# Side-chain replacements in a minibinder for an S-adenosyl-L-methionine methyltransferase

The target was an S-adenosyl-L-methionine methyltransferase from Alphaproteobacteria.

Target sequence: MSRLDSFINRMVAQRACLNFIAAQVHGPTLTEPVLELGLGNGRTYDHLRELFPNAPIFVFDRAMRANPKSAPPEDMMILGDVRDTLPAIRPRLGAGARLVHSDIGDGSRDTTEPLIRALEQALPPLLADGAYIVADQKMSVPNWHALPLPEGIAEGRYYIWQYRA

Starting binder sequence: SAVFLSRPLLAEVMVELADERRRHGLSDEEVREMFDELIARVRRQGGSDAELDAIRRFADAVLAGDPDAEERALDEYEALS

In silico complex, binder last:
Amino acid sequence: MSRLDSFINRMVAQRACLNFIAAQVHGPTLTEPVLELGLGNGRTYDHLRELFPNAPIFVFDRAMRANPKSAPPEDMMILGDVRDTLPAIRPRLGAGARLVHSDIGDGSRDTTEPLIRALEQALPPLLADGAYIVADQKMSVPNWHALPLPEGIAEGRYYIWQYRA
Amino acid sequence: SAVFLSRPLLAEVMVELADERRRHGLSDEEVREMFDELIARVRRQGGSDAELDAIRRFADAVLAGDPDAEERALDEYEALS
Repeated sequence: MSRLDSFINRMVAQRACLNFIAAQVHGPTLTEPVLELGLGNGRTYDHLRELFPNAPIFVFDRAMRANPKSAPPEDMMILGDVRDTLPAIRPRLGAGARLVHSDIGDGSRDTTEPLIRALEQALPPLLADGAYIVADQKMSVPNWHALPLPEGIAEGRYYIWQYRA
Repeated sequence: SAVFLSRPLLAEVMVELADERRRHGLSDEEVREMFDELIARVRRQGGSDAELDAIRRFADAVLAGDPDAEERALDEYEALS
């Protein structure tokens, strides 16, 4: 598998999983909060806006590096370490998130592993009953029930859970 | 293994390659090789000469390290009918 194939396969998996969940929650009419953990270049945020045109999308990243056209509104761009910003968003969000997309892998196990552990603690209080979690990293949280990936997506590339209280 | 590469997916791949080069995860040689491979794949799936030329212009902008040229080339690519 070429390096280009690896890049393509990552993007295919992400889009397939997000499209699948958008269908499950009737994305065009969803008005409940969506959380995007990781802004990067903003292309995933653009896709989320297309899938969820009526939902508030809270975006979390340490830095705003996206193209200006792909930048979230200032009040929806939550800058800082998610270890701090996820607990701090609780007054605005409550346990209201219907979907979380986490794209936090940075290629370094030393930084990624502690972040996974922190997300396992910080995310559950923000979730509505029946919320979906779509992630690039495997997480182990009580009451998160693994869902099958869309057809054609290899196991271990992406993960989907539904939270049931 | 031959996934059809839609315009939005191709745009994401192109931007991801540019980001990786900016982070120094790819050398200029690797960037050239990966864009050449991408162009070949798009041609095999029936991409037009205009589409291929737009991808080449984006690749050239990435290698030049010119963010304004990258943005213009991406906009041109996405505007193709």

All structures and outcomes described here were obtained by computation, and none was measured experimentally.

## P8V/M34I/E71D

The first variant carried three replacements in the starting binder, which served as the template, the best design so far. Binder M34, in helix 2, had packed against target R3 and F7, while P8 grazed target R15 and R43, and E71 grazed target N67 and K69. Predicted binding stayed about level, and the template was kept. I34 lay against target R3 and L4, and V8 and D71 remained peripheral. Isoleucine apparently preserved enough of the methionine's nonpolar packing.

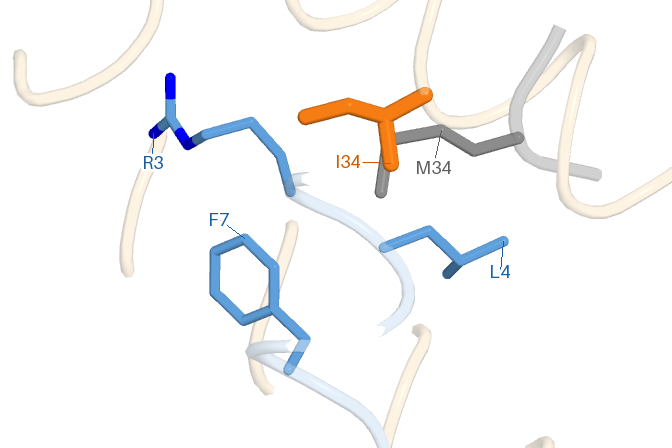
M34I beside target R3, L4 and F7, with the old side chain in gray, the new one in orange and target residues in blue. In every panel, a dashed line is a polar contact in that particular model; some don't hold up in repeat predictions, and the text doesn't count them.

## R23Y/R41Q/A69E

Of these binder residues, R41 in helix 2 had formed a salt bridge with target D5 and packed on target I8, whereas R23 in helix 1 and A69 in helix 4 had no stable contacts. In modeled binding, the advantage went to the variant, which became the template.

The pose shifted. Y23 packed along the target loop at A66, N67 and P68 and made a backbone hydrogen bond to target R65, while binder E12 and E16 gained salt bridges to target R43. Neither Q41 nor E69 held a contact. The aromatic ring was a plausible source of the gain, although this variant alone could not separate the replacements.

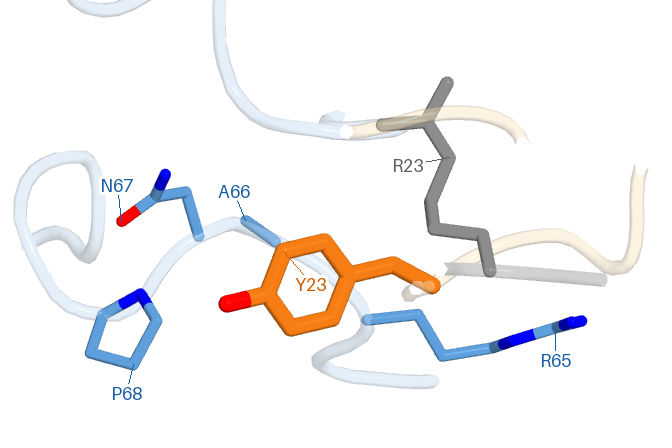
R23Y with target R65, A66, N67 and P68, the old binder superimposed on the new pose.

## Y23R

This replacement restored arginine where binder Y23 had lain along target residues 65 to 68, leaving Q41 and E69 in place. The variant was predicted to bind far less strongly and was discarded. R23 found no lasting partner, and hydrogen bonds from binder E20 to target N41 and from binder H24 to the backbone of target G40 disappeared. The tyrosine therefore mattered in its own right. Its ring probably steadied this end of helix 1, whereas a flexible cation may have been unwelcome near target R65.

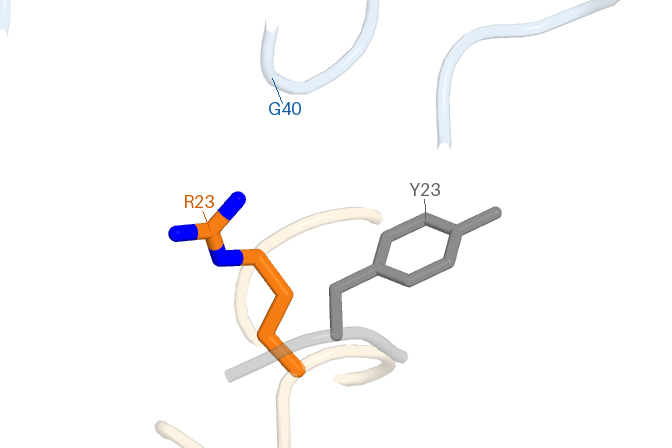
Y23R with target G40, the old binder superimposed on the new pose.

## L5A

Binder L5, in the N-terminal loop, had packed on target I8. Modeling suggested that, upon L5A, the binder roughly retained its affinity, and the template stood. Alanine made no persistent contact, and binder L9 and E12 lost some of theirs, but binder F4 moved onto target I8. A neighboring hydrophobic residue thus seemed able to substitute for the leucine.

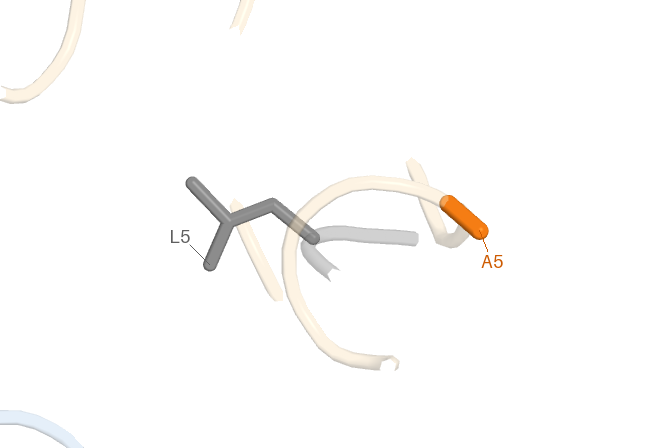
L5A, the old binder superimposed on the new pose, with no target residue near enough to be drawn.

## L5F/L17I

Binder L5 had rested on target I8, and L17 in helix 1 on target F7. With both replaced, computed binding remained about the same, so neither change was adopted. F5 and I17 kept the same partners, and binder M34 gained contact with target R3. These nonpolar contacts appeared to tolerate some variation in side-chain shape.

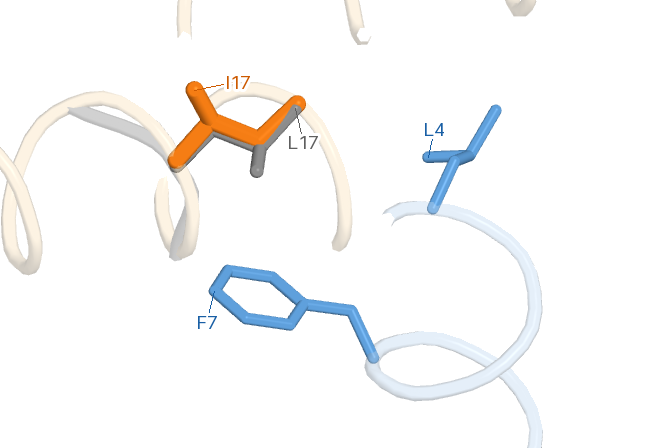
L17I beside target L4 and F7.

## M34K

In the template, binder M34 packed against target L4 and F7. The predicted comparison favored the template by a wide margin. No reliable pose was obtained for the lysine variant, so its contacts could not be interpreted. Since isoleucine had been tolerated here, the likely difficulty was a positive charge placed against a hydrophobic patch, close to target R3.

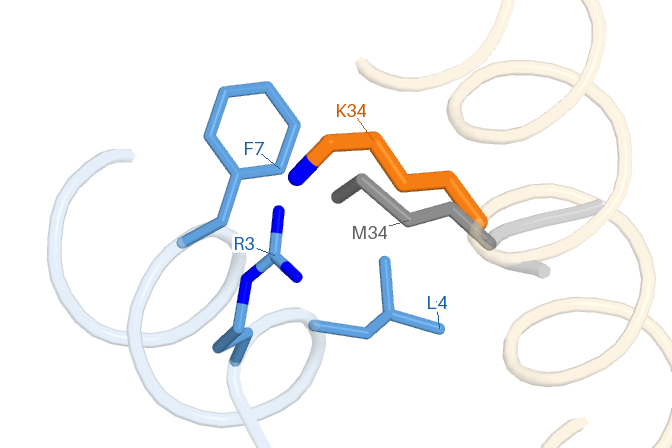
M34K near target R3, L4 and F7.

## D19F

Binder D19, in helix 1, had packed on target N41 and hydrogen-bonded to target N67. The D19F variant was expected to bind more strongly and became the template. F19 lay against target G40, N41 and R65, although binder E20 lost its hydrogen bond to target N41 and binder Y23 its backbone bond to target R65. Glycine leaves room for a ring to approach the backbone, and arginine offers a long surface for packing. Covering both loops probably outweighed the lost polar contacts.

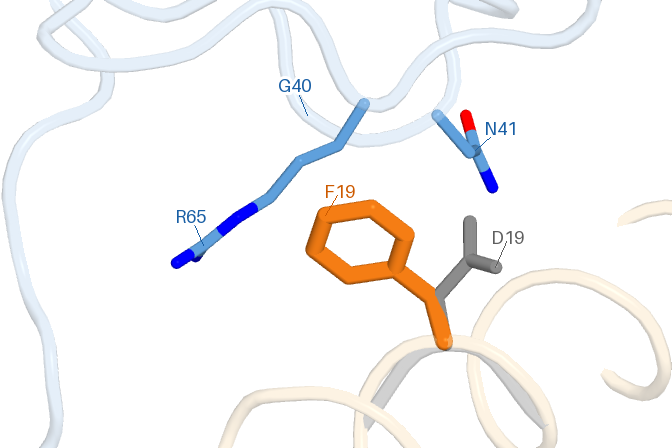
D19F with target G40, N41 and R65, the old binder superimposed on the new pose.

## S1L/Y23R

The binder's terminal S1 had hydrogen-bonded to target D5, and Y23 had packed on target R65. Modeling indicated a large loss of affinity, and the pair was rejected. L1 packed on target D5 and I8, binder V3 lost its contact with that isoleucine, and R23 only brushed target R65. Given its earlier effect alone, Y23R was the likelier cause, which suggested that F19 had not made the tyrosine redundant. The contribution of S1L remained unresolved.

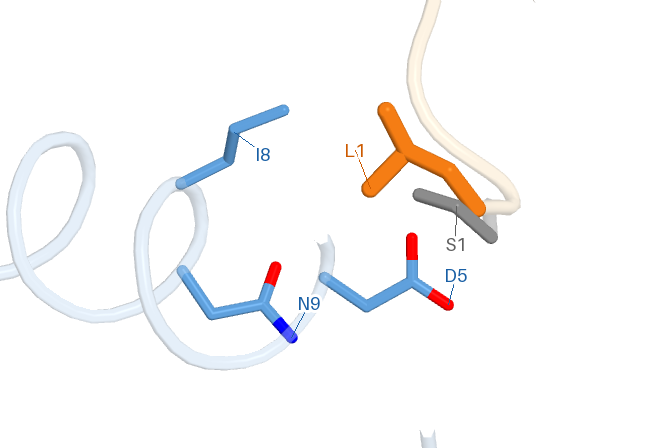
S1L beside target D5, I8 and N9.

## V3L/E16A/E37K

Binder V3 had packed on target I8, and E16 had packed on target F7 and M11 while hydrogen-bonding to target N41. Binder E37, in helix 2, had hydrogen-bonded to target S2 and packed on target L4, near the like-charged target D5. Predicted binding dropped, and the template was retained.

L3 had no steady partner, A16 kept only target M11, and K37 scarcely reached target S2 and L4. Binder L38 also left target L4. New salt bridges from helix 4 evidently did not compensate, but with all three replaced positions losing contacts, none could be singled out.

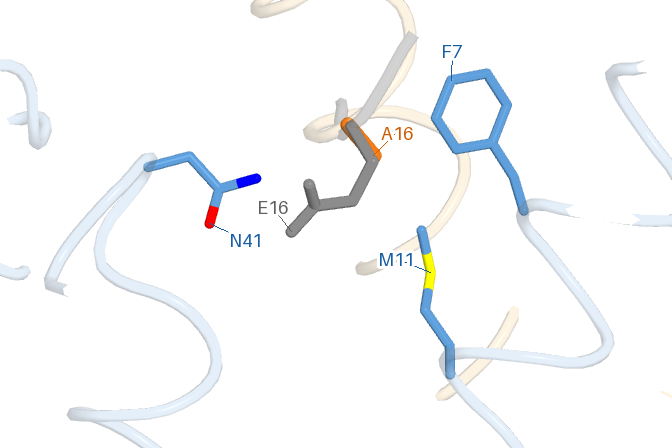
E16A beside target F7, M11 and N41.

## V13I

Binder V13, in helix 1, had packed on target I8 and M11. The modeled comparison with the template was essentially a tie, and valine was kept. Isoleucine touched the same residues, so its extra carbon appeared to fit without adding useful packing.

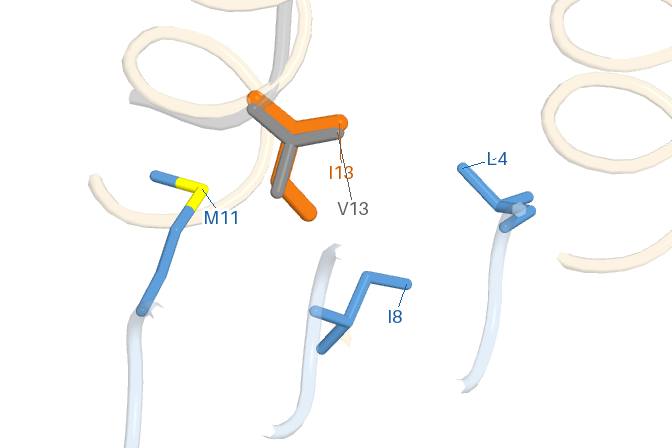
V13I beside target L4, I8 and M11.

## L26Q/E37V

Binder L26, in the loop after helix 1, had made slight contact with target R3, while E37 had engaged target S2 and L4. This variant was predicted to bind much less strongly and was set aside.

Q26 had no stable contact, and V37 still packed on target L4 but could not hydrogen-bond to target S2. Binder M34 lost target R3, and binder L38 lost target L4. Helix 2 may have been seated less well, outweighing any relief of repulsion from target D5, though either replacement could have been responsible.

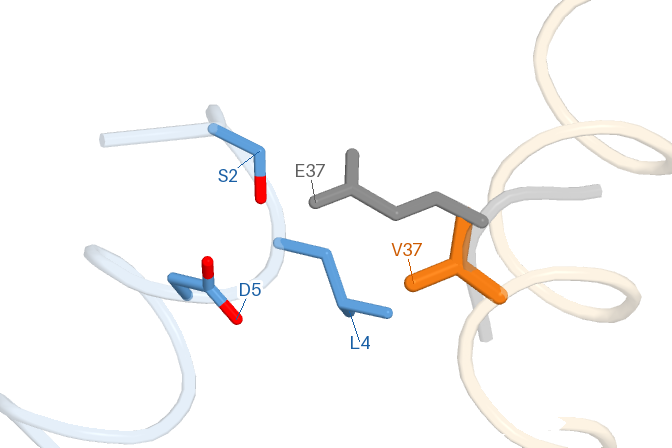
E37V beside target S2, L4 and D5.

## E12Q/H24K

Binder E12, in helix 1, had formed a salt bridge with target R15 and packed on target R43, while the loop residue H24 had skimmed target R65. Modeling suggested that the binder gained affinity, and the variant became the template.

Q12 packed on target M11 and R43 and hydrogen-bonded to target Q14, R15 and T44, whereas K24 only grazed target G105 and D106. Binder L9 gained target M11, and binder D75 and E78 formed salt bridges with target K69 and R43, respectively. An amide both donates and accepts hydrogen bonds, which may have suited this polar site better than a carboxylate, but neither replacement was tested alone.

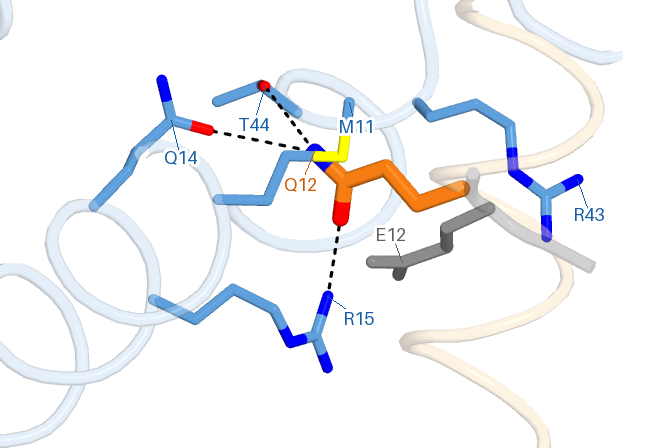
E12Q among target M11, Q14, R15, R43 and T44.

## Q12F/E37D/L38Y

Binder Q12 had held the hydrogen bonds just described, E37 had bonded to target S2, and both E37 and L38 had packed on target L4. Computed binding fell sharply, leaving the template unchanged.

F12 kept the packing on target M11 and R43 but made no hydrogen bonds. The shorter D37 lost target S2 while remaining near target D5, and Y38 hardly touched target L4. Binder V3 and V13 also lost target I8. Both helices seemed to fit less well, and the loss could not be assigned to one replacement.

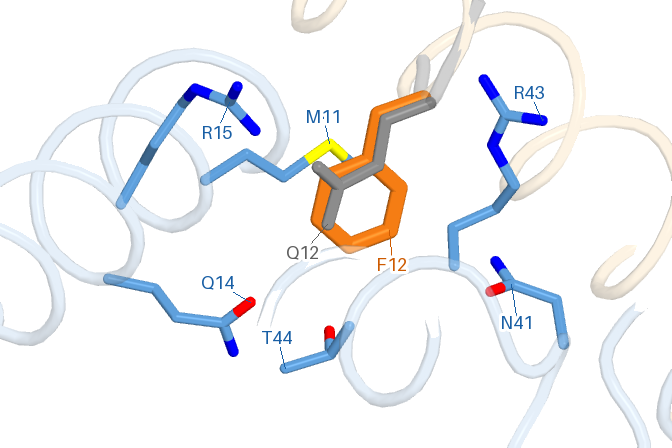
Q12F among target M11, Q14, R15, N41, R43 and T44.

## V13I

Binder V13, still against target I8 and M11, was replaced again, now with Q12 beside it. Predicted binding was once more evenly matched, and valine stayed. I13 preserved the packing, although binder Q12 lost its hydrogen bonds to target Q14 and T44. Those particular bonds may therefore have contributed only modestly.

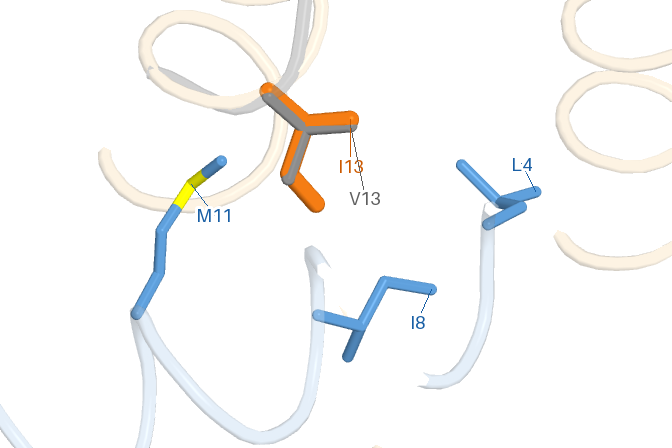
V13I in the Q12-containing binder, beside target L4, I8 and M11.

## E30Q

Binder E30, in helix 2, had formed a salt bridge with target R3. The variant was expected to bind about as strongly and was not adopted. Q30 made only marginal contact with the arginine, suggesting that this ion pair at the edge of the interface added little.

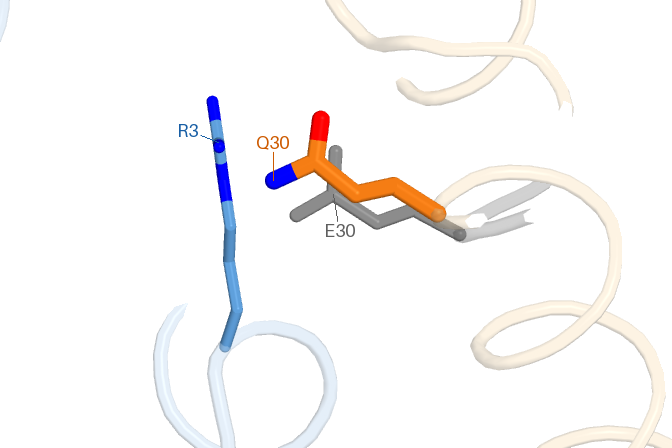
E30Q beside target R3.

## A2R

Binder A2, in the N-terminal loop, had no lasting contact with the target. Modeled affinity was largely retained upon A2R, and the template was kept. The arginine also found no partner, presumably remaining in solvent.

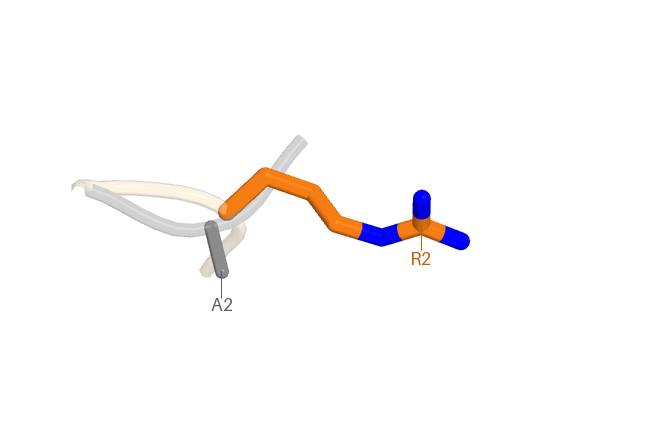
A2R, with no target residue near enough to be drawn.

## V15A

Binder V15, in helix 1, had packed on target N41 and R43. Predicted binding held roughly steady, and the replacement was not carried forward. A15 still packed on target R43 and made a backbone hydrogen bond to target N41, which may have offset the smaller side chain.

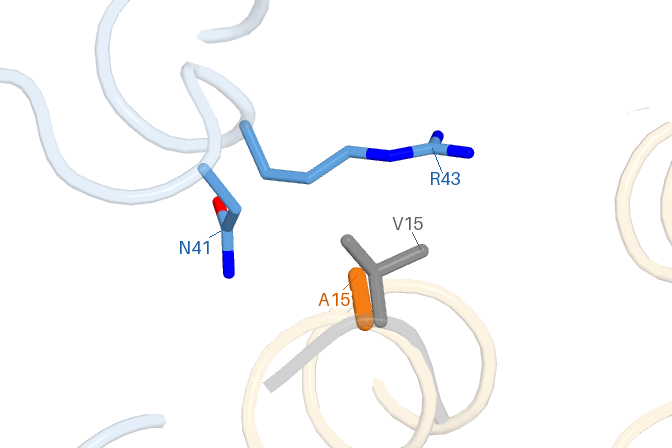
V15A beside target N41 and R43.

## The resulting design and the target's preferences

The best design carried E12Q/D19F/R23Y/H24K/R41Q/A69E. It had a confidently modeled interface and was predicted to bind far better than the starting binder.

Final binder sequence: SAVFLSRPLLAQVMVELAFERRYKGLSDEEVREMFDELIAQVRRQGGSDAELDAIRRFADAVLAGDPDEEERALDEYEALS

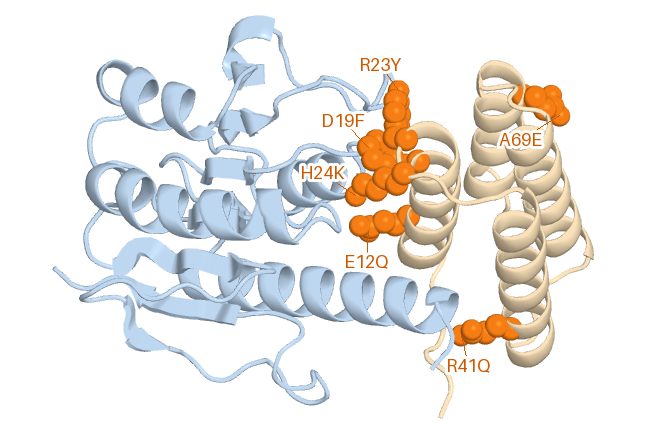
The final complex, with the target in pale blue, the binder in pale orange and side chains that differ from the start as orange spheres.

The predictions favored nonpolar coverage of the target's helical face at L4, F7, I8 and M11, supplied by binder L9, V13, L17, M34 and L38 and by the N-terminal loop. Conservative changes at binder positions 13, 17 and 34 were tolerated, but lysine at 34 was strongly disfavored. The clearest support for individual side chains was for aromatic rings at binder positions 19 and 23, against target G40, N41 and R65. Arginine at 23 was the replacement most consistently shown to be worth avoiding.

Less certainly, because the evidence came from combined replacements, the predictions favored glutamine at binder position 12, among target Q14, R15 and T44, and glutamate at 16 and 37, within reach of target N41 and S2, respectively. Every variant that replaced E37 fared worse, despite that residue's proximity to target D5. Binder positions 2, 5, 15 and 30 were permissive toward the residues tried. Overall, the predictions rewarded hydrophobic and aromatic packing bordered by well-placed hydrogen bonds more consistently than they rewarded salt bridges.